# Designing a minibinder against a Fis family transcriptional regulator

A lone tryptophan near the end of the chain is the most distinctive residue of this site on a Fis family transcriptional regulator from Caballeronia humi. The rest of the mostly helical site mixes leucines and alanines with polar and charged side chains.

Target sequence: MKKVSHPLKVGMRGTAVVRLHDALQLCLDLGILLAESPRDRAQFALALAHDRARALYGDATATLVNRFQGEHRLLTNGEVDAAVADALNELMRGWDSVTLH

Starting minibinder, 93 residues: EEEEEEEEEDELGYSTKEGVIRRLERKIKRIERLMKRIRRQAARAARAAARASSRAARYEARREVARANADYNFALRFFENSMEQLMVLLEDQ

In silico complex, binder last:
């Protein structure tokens, strides 16, 4: 998986945002982003896919970033800074290590 | 040109949902193959540990068993969460 860059926030578009979307989807797949139920995870996955199809940092993307920040005791503003990017990139490196074998 | 079918939220939402389902199905299939490979690696390492003739060889084989088990648990988590998501999406049809 390609690295997540920073800064990123609501309204941004492009390849850097799509990389963020893929990292957030991995969090959903691993059960890291708190969705209280499988239904909530599926609904977030759909909303995230909608943002991804538009390469857009939309409201769904901001909500998931905000939830990630809360889970990791980071500044909860729905925006990707260095701390958010570093945490996501570490997760992706761990997952790449498992899947490449 | 097929512009402005994008205006129809139902079709876009339908296409997005099918895309998510297909991605999940492909991911699940890949993870199943990965899990099988990891189990074979763990079995090989466990046999090496049982047959080891030195403390160093036994230690290395047991480390490999532990790594394979950790990798398997990681992959299993992905599999279980992906299966749950897929089941929910399919039930919403």

All structures and binding outcomes here are computed, and none has been measured. Every edit is to the binder, and each mutant is built from and compared with the current lead. That is initially the starting design, which cannot be placed on the target with confidence.

## Mutant 1: K17V/R67N/A75Y

What comes of removing positive charges from helices 2 and 3 while adding a tyrosine to helix 3?

Prediction: K17V/R67N/A75Y ranks worse. Neither this mutant nor the starting design has a reliable pose, so contacts cannot explain the difference.

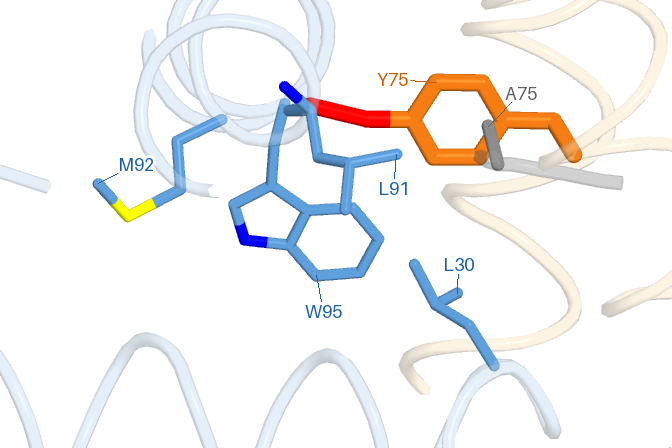
A75Y near target L30, M92 and W95, with the old binder laid onto the new pose; the old side chain is gray, the new one orange and target residues blue. Each close-up shows one of several predicted models, with close polar atoms joined by dashes; the description keeps to bonds found in a majority of the models.

## Mutant 2: L34W/E84Q/V88F

How does the binder respond to two large aromatic side chains and one fewer acid?

Prediction: Computed binding goes down with L34W/E84Q/V88F. Helices 2 and 3 each gain nonpolar bulk, but the binder's placement remains too uncertain to suggest a cause.

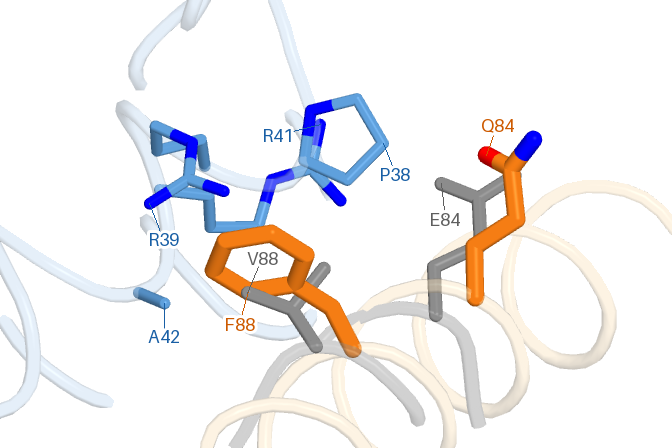
V88F and E84Q beside target P38, R39, R41 and A42.

## Mutant 3: N81Q

Does lengthening an amide side chain on helix 3 by one carbon matter?

Prediction: The predicted effect of N81Q is negative. Glutamine offers the same hydrogen-bonding group with more reach, yet neither version settles into a pose that would show why asparagine does better.

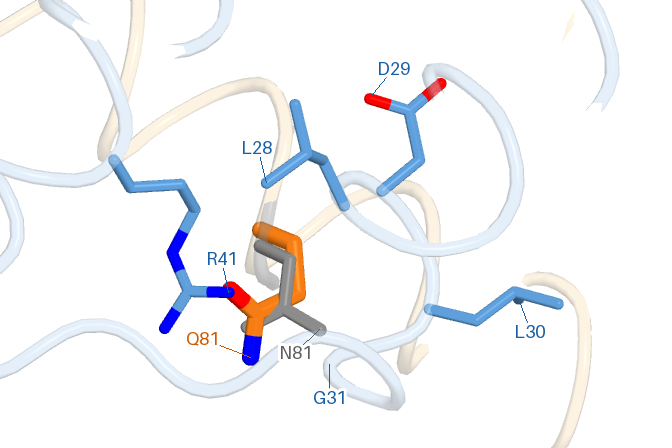
N81Q with target L28, D29, L30, G31 and R41.

## Mutant 4: L34T/F78L

What if a leucine on helix 2 and a phenylalanine on helix 3 both become smaller?

Prediction: L34T/F78L gives a predicted loss. Both edits reduce nonpolar surface, though there is still no dependable interface to interpret. The starting design remains the current lead.

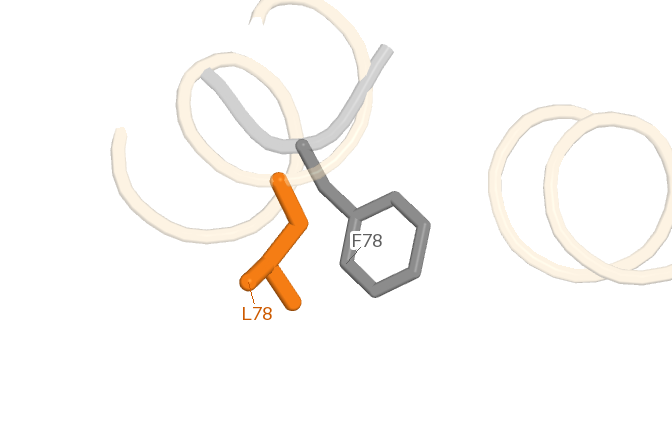
F78L with the old binder laid onto the new pose and no target residue close enough to draw.

## Mutant 5: F74M

What happens when methionine replaces a phenylalanine on helix 3?

Prediction: F74M brings a large predicted gain. The binder now takes up a defined pose, with its M74 resting against target W95.

As the only edit, F74M earns the credit. Both side chains are hydrophobic, but methionine is slender and flexible, so it plausibly fits against the tryptophan where a rigid phenyl ring cannot. This mutant becomes the current lead.

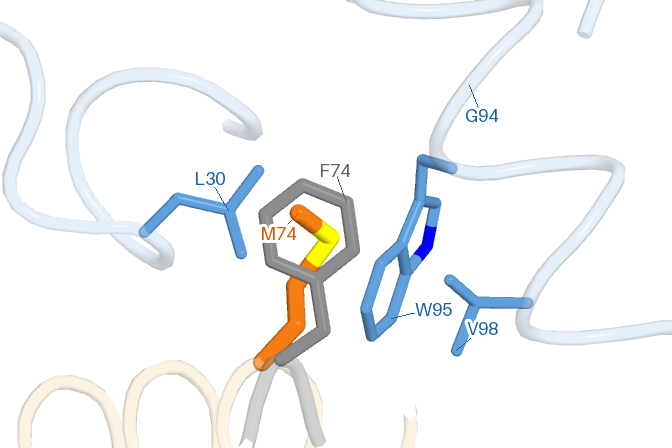
F74M among target L30, G94, W95 and V98.

## Mutant 6: L24H/Q41R

How do a histidine in place of leucine and an arginine in place of glutamine fare on helix 2?

Prediction: Predicted affinity is higher with L24H/Q41R. Binder L24 had no consistent partner, whereas H24 grazes target Q25, D29 and A45. Binder R41 lies against target H101, replacing the glutamine's hydrogen bond.

Other contacts rearrange. Binder R37 and I38 let go of target H101, and three hydrogen bonds appear: binder R37 to the backbone of target T99, binder S82 to target D29, and binder Q85 to the backbone of target L28. These bonds may explain the gain, but neither edit can be credited alone. Both are carried forward.

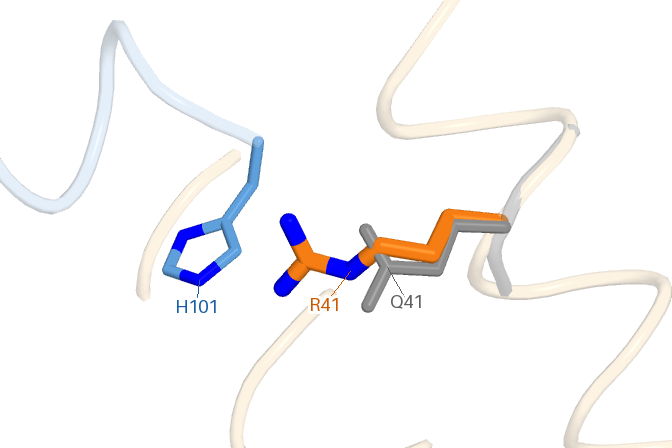
Q41R beside target H101.

## Mutant 7: R77A/N81G

What follows from cutting two polar side chains on helix 3 back to alanine and glycine?

Prediction: R77A/N81G ranks far worse. In the current lead, binder R77 hydrogen-bonds to the backbone of target L30, while binder N81 sits against target D29 and hydrogen-bonds to target R41. The mutant has no reliable pose. Losing those polar groups is a likely cause, and glycine may also loosen the helix.

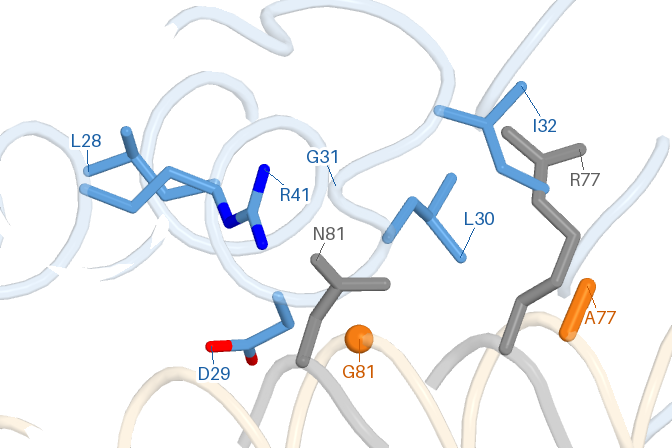
N81G and R77A near target D29, L30, I32 and R41.

## Mutant 8: L34H/R41I/A75D

What if two nonpolar positions turn polar while the arginine at binder position 41 becomes isoleucine?

Prediction: Computed binding goes down sharply with L34H/R41I/A75D. Before the edits, binder L34 nestles against target V98 and T99, binder R41 meets target H101, and binder A75 brushes target W95. Afterward the placement is uncertain. Histidine and especially aspartate may be costly to bury on this largely nonpolar patch, though the edits are not separated.

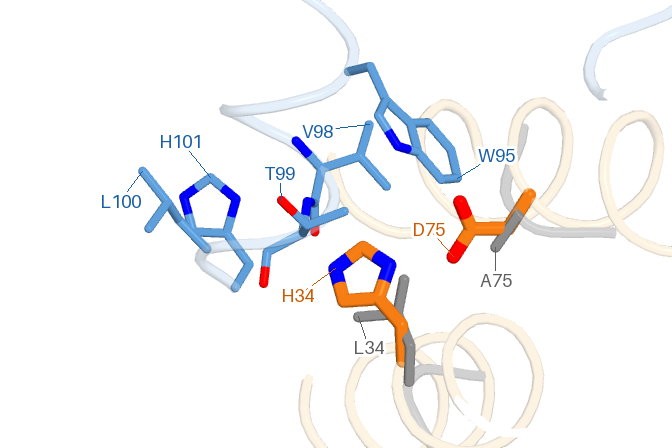
L34H and A75D near target W95, V98 and T99, with the mutant laid onto the earlier pose.

## Mutant 9: K17G/L34N/V88Y

How do glycine and asparagine on helix 2 combine with a tyrosine late in helix 3?

Prediction: K17G/L34N/V88Y produces a large predicted loss. Binder K17 only skims target L46 in the current lead, but binder L34 covers target V98 and T99, and binder V88 fits against target P38, R39 and A42. The mutant loses its defined pose. Asparagine may be too polar for its patch, or tyrosine too large for the valine's space.

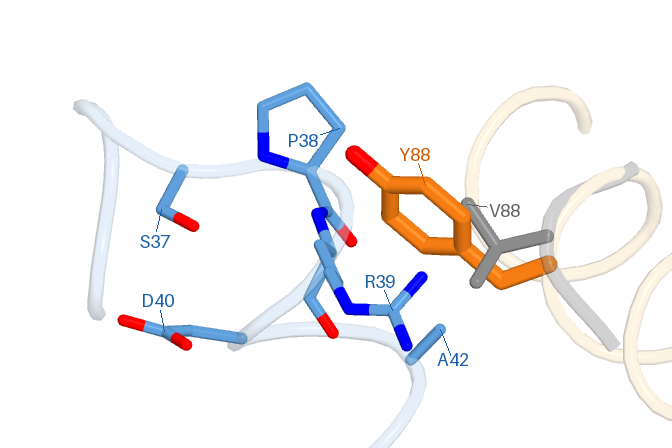
V88Y near target P38, R39 and A42, with the mutant laid onto the earlier pose.

## Mutant 10: K17Q/R41N

Does it matter if two positive side chains on helix 2 become neutral amides?

Prediction: K17Q/R41N ranks about the same. Binder Q17 skims target L46 as the lysine did, and binder N41 keeps only a faint contact with target H101. Neither charge appears essential. The current lead stays unchanged.

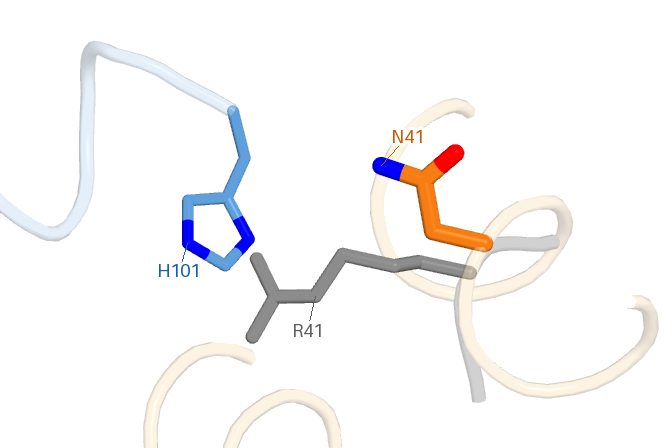
R41N beside target H101.

## Mutant 11: S15D

What does an aspartate do in the loop before helix 2?

Prediction: S15D leaves predicted affinity essentially level. The backbone hydrogen bond to target H50 persists, and binder D15 adds packing against target H50 and A53. Neighboring binder Y14 gains contact with target A49 and R52, including a hydrogen bond to the arginine. The added contacts do not translate into a better rank, and the edit is set aside.

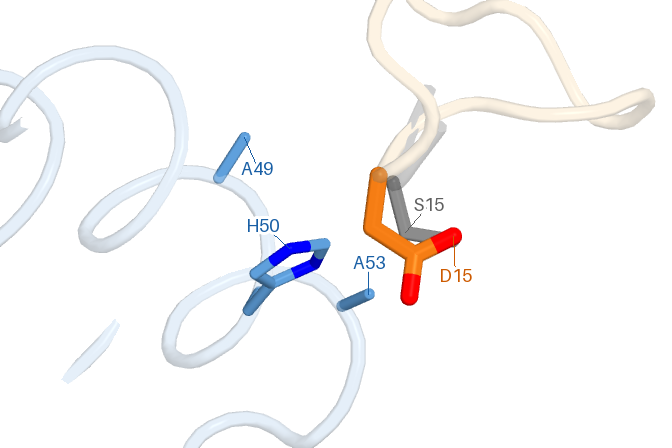
S15D with target A49, H50 and A53.

## Mutant 12: K27V/F78L/E91K

What results from replacing a helix 2 lysine with valine, while helix 3 loses a ring and reverses a charge?

Prediction: The predicted effect of K27V/F78L/E91K is strongly negative. Binder K27 had a salt bridge to target D29; valine touches target D29 and W95 but cannot pair with a charge. Binder F78 lay against target L26, D29, L30 and W95, whereas leucine only grazes target L30 and I32. Binder position 91 loses a slight contact with target R39.

The pose also shifts. Binder V20 meets target A45, and binder R23 reaches target Q25 and forms a salt bridge with target D29. However, binder L34 and R37 lose target T99, and binder D71 loses target V98. The substitute salt bridge apparently cannot make up for the disrupted packing.

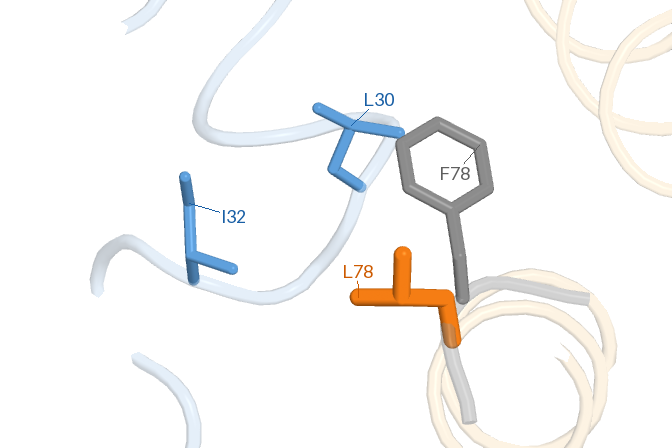
F78L near target L30 and I32, with the old binder laid onto the new pose.

## Mutant 13: D71N/F78L/E84Q

What if the same leucine comes with two acid-to-amide edits on helix 3?

Prediction: Predicted affinity is far lower for D71N/F78L/E84Q. In the current lead, binder D71 touches target V98, while binder E84 rests on target P38 and forms a salt bridge with target R41. The mutant cannot be placed confidently. Removing that charge pair, the ring of binder F78, or both could be responsible.

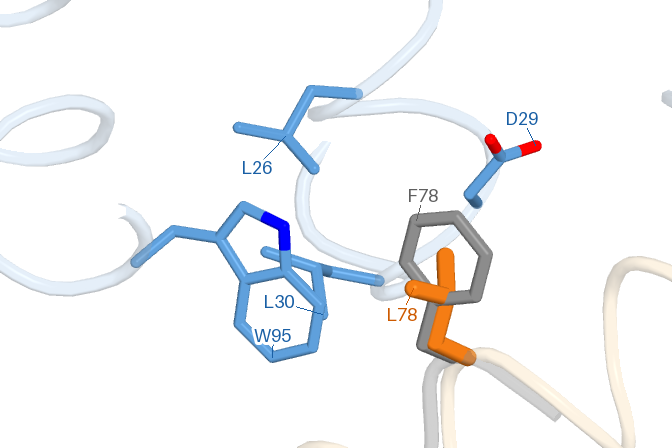
F78L among target L26, D29, L30 and W95.

## Mutant 14: S15D/S53G

Does the loop aspartate behave differently alongside a glycine in another loop?

Prediction: Computed binding holds roughly steady with S15D/S53G. Binder D15 and Y14 make the same added contacts as in mutant 11, while binder R37 loses its hydrogen bond to the backbone of target T99. Binder position 53 has no lasting target contact as serine or glycine. Neither edit is kept.

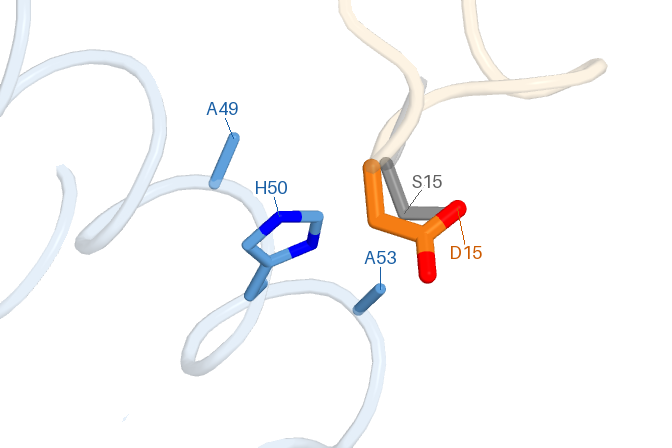
S15D beside target A49, H50 and A53.

## Mutant 15: F78N/N81Y/S82T

What happens when helix 3 loses a ring at position 78, gains one at 81 and adds a methyl group at 82?

Prediction: F78N/N81Y/S82T ranks far worse. All three original residues contact target D29, with binder S82 supplying a hydrogen bond, and the mutant has no trustworthy pose. Asparagine probably cannot replace the broad nonpolar face of binder F78, and tyrosine may crowd the space that binder N81 occupied. The threonine's own effect is unknown.

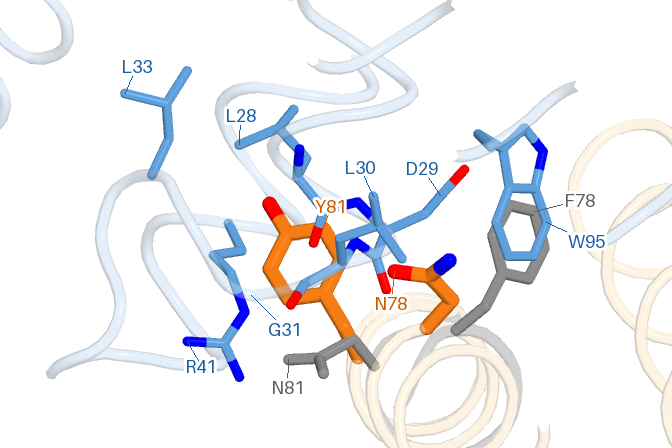
F78N and N81Y near target D29, L30, R41 and W95, with the mutant laid onto the earlier pose.

## Mutant 16: Q85L/L89I

How does the end of helix 3 respond to leucine for glutamine and isoleucine for leucine?

Prediction: Q85L/L89I gives a predicted loss. Binder Q85 hydrogen-bonds to target Q25, D29 and the L28 backbone, and lies against target R41 and A42. Leucine retains only the A42 contact. Binder position 89 moves from target A42 to L46, and binder S82 loses its bond to target D29. The missing hydrogen bonds are the likeliest explanation, although neither edit is tested alone.

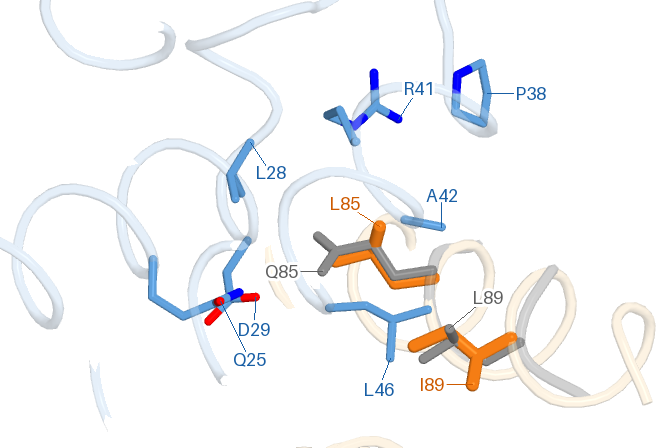
Q85L and L89I with target Q25, L28, D29, A42 and L46.

## Mutant 17: K17L/R67Q/S82T

What if threonine at position 82 accompanies the removal of positive charges from helices 2 and 3?

Prediction: Computed binding goes up with K17L/R67Q/S82T. Binder L17 still only skims target L46, binder Q67 gives up the arginine's faint contact with target H101, and binder T82 preserves the hydrogen bond to target D29.

Binder Y14 gains packing against target A49 and R52 and a hydrogen bond to the latter. Those contacts also arose in mutants 11 and 14 without benefit, so the contacts do not clearly explain this gain. All three edits join the current lead.

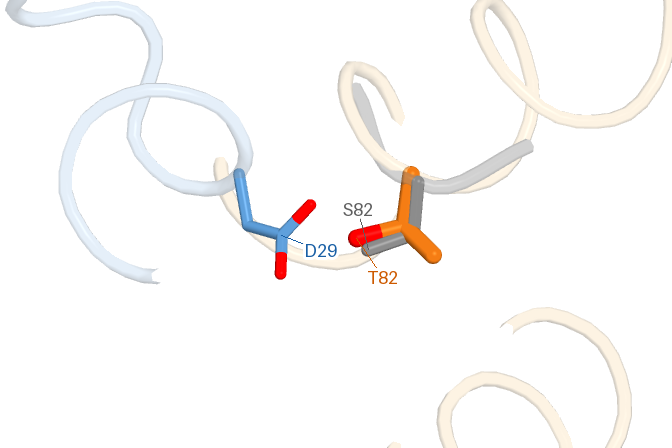
S82T beside target D29.

## Mutant 18: A75G/F78Y/Q85K

What do a glycine, a ring hydroxyl and a lysine do along helix 3?

Prediction: A75G/F78Y/Q85K causes a large predicted loss. Binder A75 and F78 had both touched target W95, and binder Q85 had bonded to target Q25, L28 and D29; now the pose is uncertain. Tyrosine may push a hydroxyl among the target's leucines, lysine cannot both donate and accept hydrogen bonds as an amide does, and glycine may weaken the helix. None of these edits is kept.

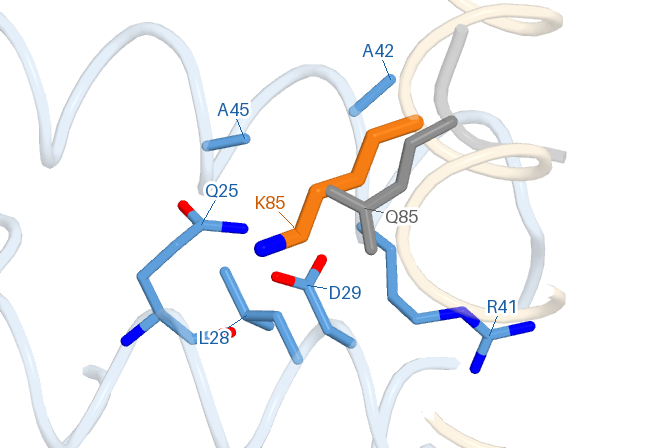
Q85K near target Q25, L28, D29 and R41, with the mutant laid onto the earlier pose.

## The resulting design

Mutant 17 is the best overall, carrying K17L/L24H/Q41R/R67Q/F74M/S82T. It ranks far better than the starting design and has a confident predicted interface.

Final sequence: EEEEEEEEEDELGYSTLEGVIRRHERKIKRIERLMKRIRRRAARAARAAARASSRAARYEARREVAQANADYNMALRFFENTMEQLMVLLEDQ

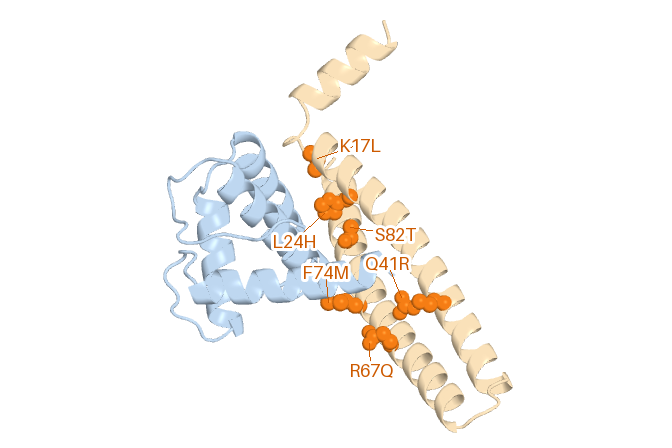
The whole final complex, with the target pale blue, the binder pale orange and side chains that differ from the start as orange spheres.

## What this target wants from a binder

The predictions favor well-fitted hydrophobic side chains around target W95, L30 and V98. Methionine at binder position 74 has the clearest support, from a single edit. Binder F78, I31 and L34 extend this nonpolar surface. Every mutant that replaces F78 or L34 ranks worse, though always with other edits present.

Around target D29, the predictions favor polar partners: a salt bridge from binder K27, a small hydroxyl side chain at binder position 82, and the amides of binder N81 and Q85. Nearby, binder R77 bonds to the target backbone and compact binder V88 fits against target P38, R39 and A42. Acids meet the target's arginines, with binder E84 pairing with target R41, and binder E91 and D92 with target R39.

Binder positions 15, 17, 41 and 53 appear more tolerant, and extra contacts at the edge do not by themselves raise predicted affinity. Judging mostly from combined edits, the predictions disfavor polar residues at binder position 34, aromatic bulk at 88, replacement of the alanine at 75 or phenylalanine at 78, and removal of the hydrogen-bonding groups at 77, 81 and 85.